# Side-chain substitutions in a minibinder against a transcriptional repressor

The target is a transcriptional repressor from Candidatus Roizmanbacteria.

Target sequence: MEIQVLKKIKQQGNRLTKPRKLISEIFTKVKYPLTAQEIQSLLKNENINIDLTSVYRTINLLVSAGLIDKIDWGDGRKRYEIVRSEKHHHHLVCDNCGTVENIVFKDEQWLIDRIKKKIKFQIKRHSLEFFGLCQKCH

Starting binder sequence: QLKYPGAKTRRERRRARRALIREIDQVINKIAIYRFKQGNGDSPELEALKEEREALLIERNAL

All structures and outcomes here are computed predictions, not laboratory measurements.

## 1. F36W

In the F36W variant, predicted recognition of the target is intact. F36, in the binder's first helix, lies against target residues E25, I26, K29, V30, L42 and E46. Tryptophan keeps these contacts, reaches target L22 and hydrogen-bonds to E46. The site appears to accept a larger aromatic ring without rewarding it, so the starting binder remains the parent sequence, the best so far.

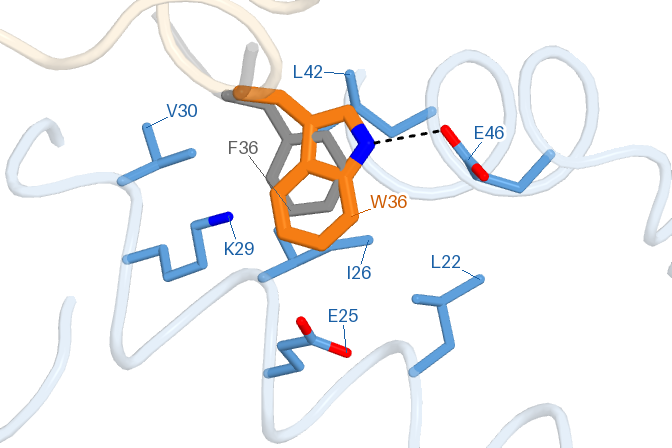
F36W, with the old side chain in gray, the new one in orange, and target residues including L22, I26 and E46 in blue. These views use one predicted model apiece and draw its polar contacts as dashes; the text counts only contacts that most of the models share.

## 2. F36Y

For F36Y, predicted binding to the target is far lower. Tyrosine adds only a hydroxyl to the ring, yet the variant cannot be placed reliably on the target, leaving no contacts to explain the loss. F36 stays.

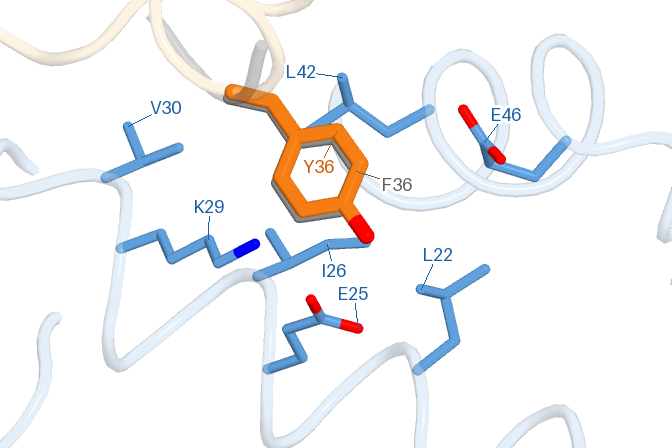
F36Y among target residues including E25, I26, V30 and L42.

## 3. L57N

The binder bearing L57N is predicted to outperform the parent sequence. Leucine in the second helix rests on target C97. Asparagine keeps that contact and adds a hydrogen bond to the C97 backbone, which a hydrocarbon side chain cannot make. Binder I58 also meets C97, and binder N61 bonds to the backbone of target N96, suggesting a closer fit along this loop. L57N is carried forward.

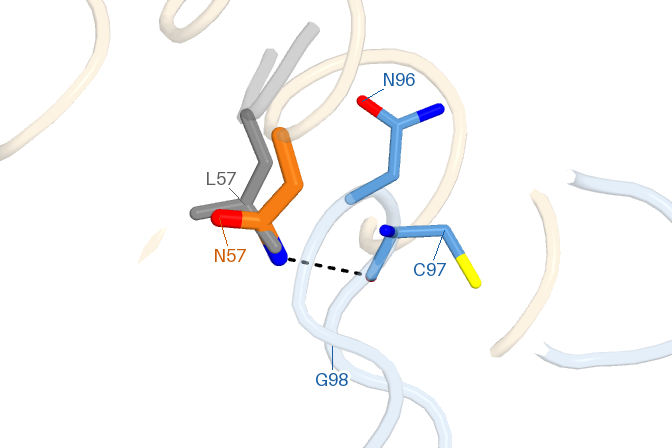
L57N beside target N96, C97 and G98.

## 4. R53Q

As a result of R53Q, predicted affinity increases. Arginine in the second helix only grazes target Y32, C97, G98 and T99, and the shorter, neutral glutamine only grazes C97 and G98. These faint contacts do not explain the gain. R53Q joins the parent sequence.

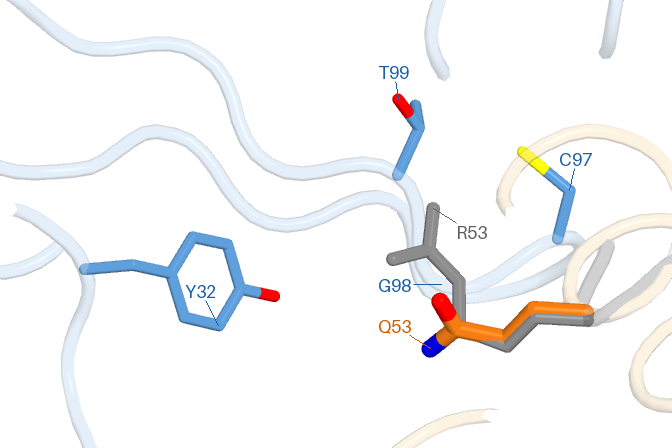
R53Q near target Y32, C97, G98 and T99.

## 5. Q53F

In the Q53F variant, predicted recognition is much poorer. Glutamine lightly brushes target C97 and G98, whereas phenylalanine yields no dependable model of the complex. A rigid, nonpolar ring may be hard to accommodate beside this loop. Q53 is retained.

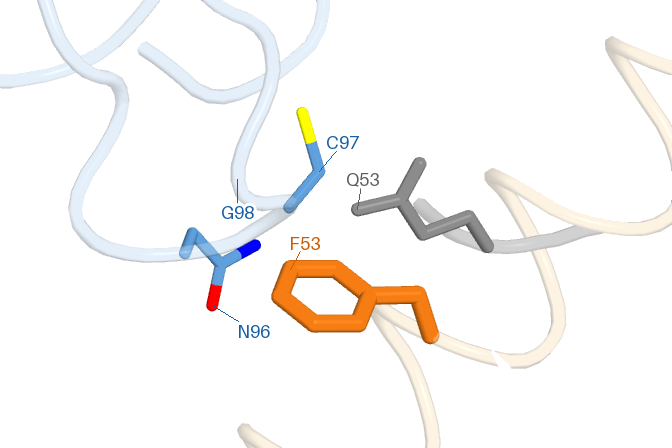
Q53F with target N96, C97 and G98.

## 6. F36E

For F36E, computed binding is far lower, and the binder's placement becomes uncertain. The parent ring covers target L22, I26, V30 and L42. Glutamate would put a negative charge on this nonpolar patch, close to target E25 and E46, probably combining lost packing with repulsion. F36 is kept.

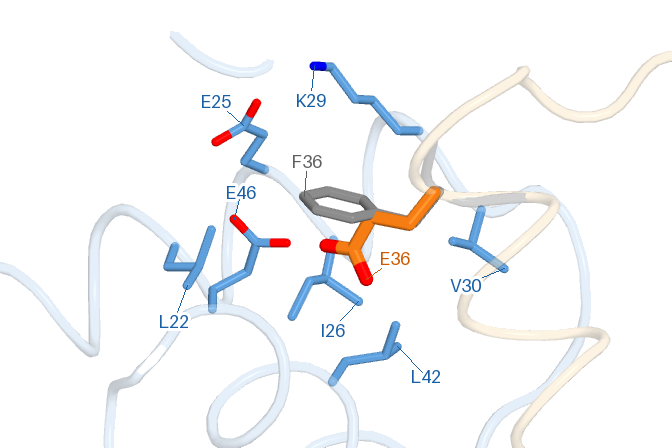
F36E laid onto the parent's pose, with target residues including E25, I26, L42 and E46.

## 7. N40D

The binder bearing N40D is predicted to fall far short of the parent sequence. N40, in the loop between the binder's helices, hydrogen-bonds to the backbone of target K29 and K31 and leans on K31. Aspartate gives no trustworthy bound structure. It has a similar shape but is charged and lacks the amide hydrogen-bond donor, which this backbone may require. N40 stays.

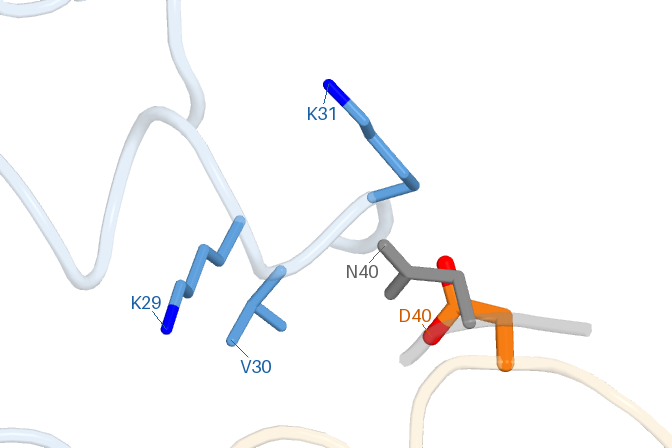
N40D beside target K29, V30 and K31.

## 8. I33Y

As a result of I33Y, modelled affinity increases. Isoleucine in the first helix contacts target L42 and N45. Tyrosine preserves both contacts and extends to target E46, adding packing and a hydrogen bond. This longer, polar-tipped side chain plausibly outweighs the loss of contact between binder F36 and target L42. I33Y is carried forward.

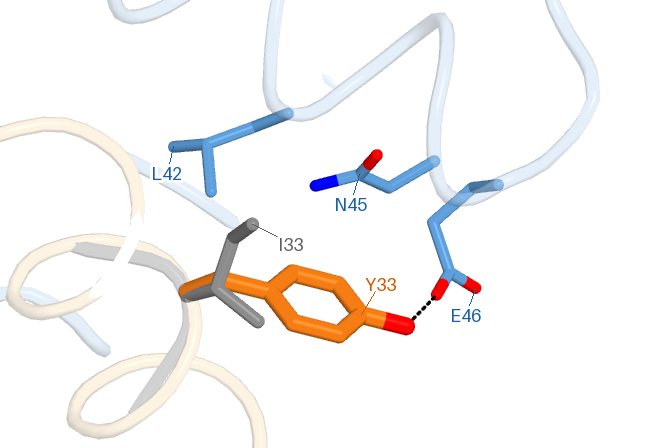
I33Y with target L42, N45 and E46.

## 9. E54M

In the E54M variant, predicted recognition is essentially unchanged. Glutamate in the second helix lies against target C97, and methionine touches both C97 and target K136. The negative charge seems dispensable, but the nonpolar replacement offers no clear advantage, so E54 remains.

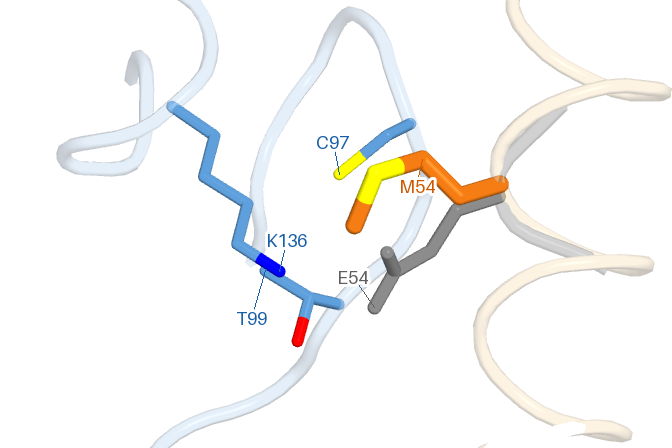
E54M near target C97, T99 and K136.

## 10. I58Q

For I58Q, predicted binding is lower. Isoleucine in the second helix sits against target N96 and C97, while glutamine scarcely reaches target N96 and C137. Binder N61 also loses its hydrogen bond to the backbone of target D95. Nonpolar packing here may help seat the helix on the loop. I58 is retained.

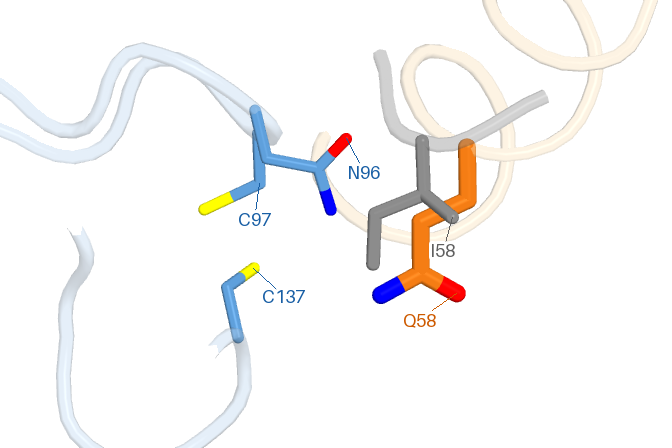
I58Q with target N96, C97 and C137.

## 11. I28S

The binder bearing I28S is predicted to outperform the parent sequence. Isoleucine in the first helix presses on target E38, which serine hardly touches. Elsewhere, binder N29 gains packing on target S41, and binder F36 trades target L22 for L42. A small polar residue may let the helix settle more favorably. I28S enters the parent sequence.

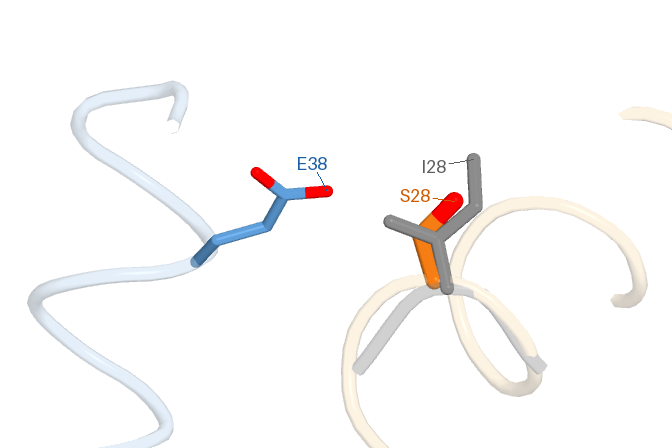
I28S beside target E38.

## 12. F36V

As a result of F36V, predicted affinity decreases sharply, and no reliable binding arrangement emerges. The short, branched valine probably cannot span the surface that phenylalanine covers, from target I26 and V30 across to L42 and E46. F36 stays.

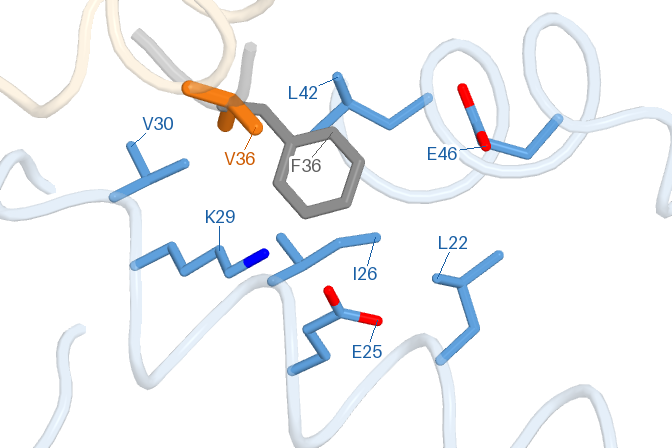
F36V laid onto the parent's pose, with target residues including I26, V30, L42 and E46.

## 13. D25W

In the D25W variant, computed recognition is intact. Aspartate in the first helix forms a salt bridge with target R77, and tryptophan lies against the same arginine. Aromatic rings can pair well with arginine, so one interaction may compensate for the other. D25 is kept.

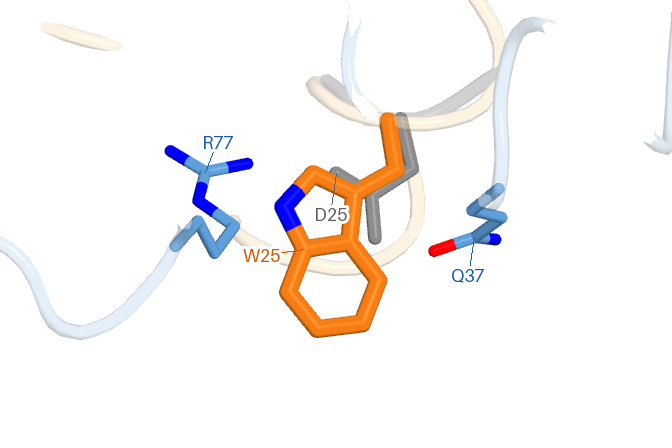
D25W with target Q37 and R77.

## 14. I58M

For I58M, predicted binding is steady. Methionine preserves the packing on target N96 and C97 that glutamine gives up, suggesting that nonpolar character matters more here than exact shape. The parent sequence keeps I58.

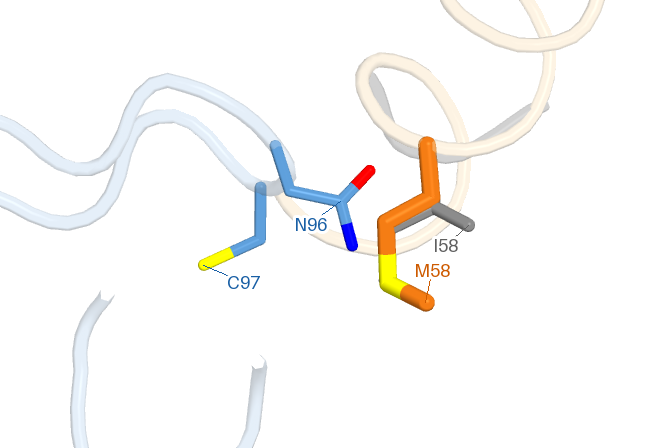
I58M beside target N96 and C97.

## 15. F36Y

The binder bearing F36Y is now predicted to perform like the parent sequence. Tyrosine keeps most of the ring's contacts, loses target V30 and hydrogen-bonds to target E25. Since variant 2, where this substitution is very costly, the parent has acquired L57N, R53Q, I33Y and I28S. Tolerance therefore appears to depend on the surrounding sequence, though no single substitution can be credited. F36 remains.

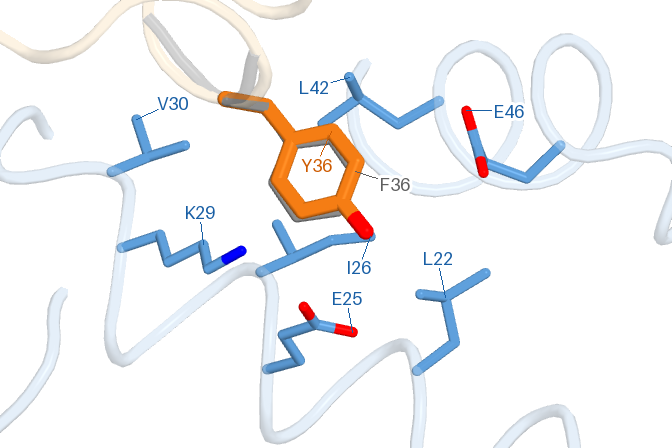
F36Y among target residues including E25, K29, V30 and E46.

## 16. S28R

As a result of S28R, expected affinity decreases. Serine only skims target E38, whereas arginine brings a positive charge close to target R77 and R79. Repulsion is a likely cause, and binder F36 also loses contact with target L42. S28 is retained.

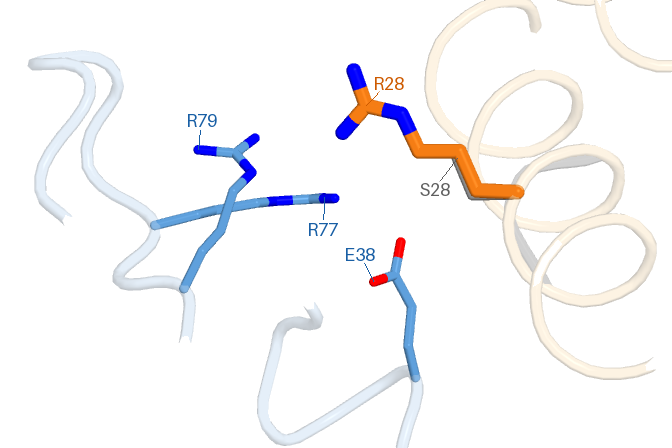
S28R near target E38, R77 and R79.

## 17. K37E

In the K37E variant, predicted recognition is much poorer. Lysine in the first helix forms a salt bridge with target E46, and glutamate turns this into a meeting of like charges. The disturbance appears to spread: binder Y33 loses its hydrogen bond to E46, binder F36 its packing on E46, and binder A32 its contact with target L42. K37 stays.

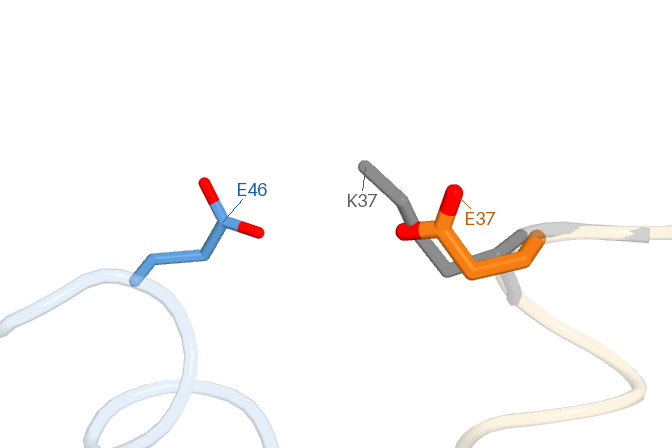
K37E beside target E46.

## 18. E54K

For E54K, modelled binding is steady. Glutamate in this parent touches target C97 and hydrogen-bonds to target T99, while lysine keeps only the C97 contact. As with methionine, packing by a long side chain seems sufficient, whatever its charge. E54 is kept.

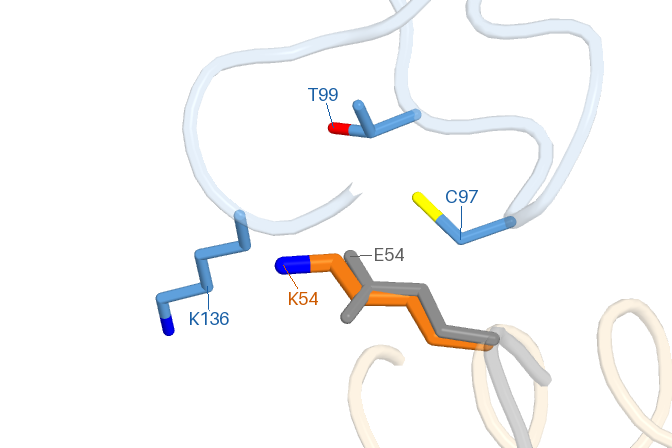
E54K with target C97, T99 and K136.

## 19. S28K

The binder bearing S28K is predicted to underperform the parent sequence. Lysine makes fuller contact with target E38 than serine does, but approaches target R77 and R79, and binder F36 again loses target L42. The parallel with arginine points to charge repulsion. S28 remains.

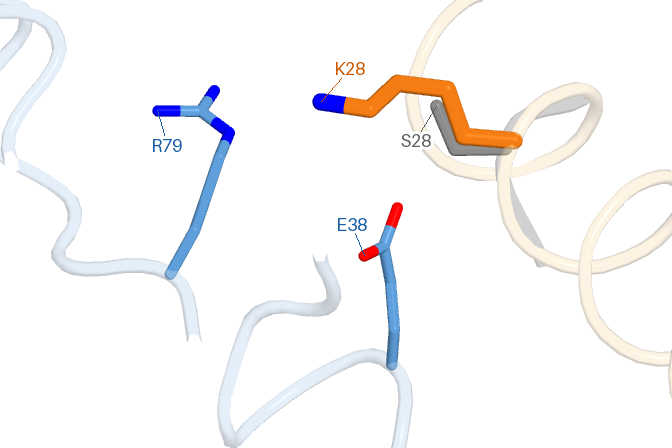
S28K near target E38 and R79.

## What the target wants from a binder

The best design carries I28S, I33Y, R53Q and L57N. Its interface is modelled with confidence, and it is predicted to bind far better than the starting binder.

Final sequence: QLKYPGAKTRRERRRARRALIREIDQVSNKIAYYRFKQGNGDSPELEALKEEQEALNIERNAL

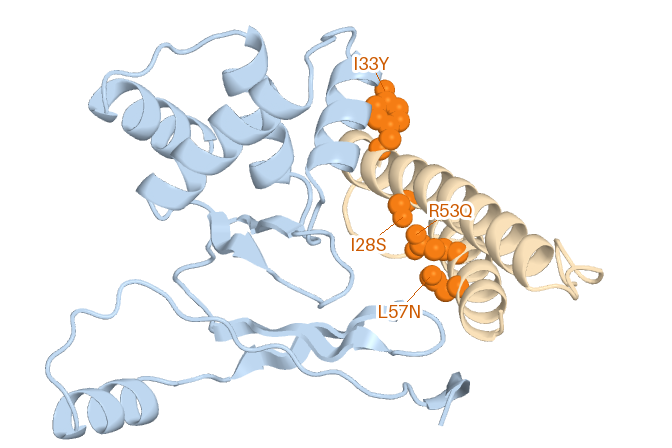
The final complex, with the target in pale blue, the binder in pale orange and the side chains that differ from the start as orange spheres.

The predictions favor an aromatic ring at binder position 36, covering the patch around target I26, V30 and L42. Phenylalanine serves well, tryptophan matches it in the starting binder, and tyrosine does so only in a later parent. Nearby, they favor binder Y33 and K37, which engage target E46 through a hydrogen bond and a salt bridge.

The target's loops are best met by neutral amides that bond to backbone: binder N40 at target K29 and K31, and binder N57 at target C97. Binder N61 makes similar bonds to target D95 and N96, although it is not itself varied. A nonpolar side chain is favored at binder position 58, a small serine at 28 and glutamine at 53, while positions 25 and 54 tolerate the replacements tried.

The predictions argue against valine or glutamate at binder position 36, negative charge at 37 or 40, positive charge at 28, phenylalanine at 53 and glutamine at 58.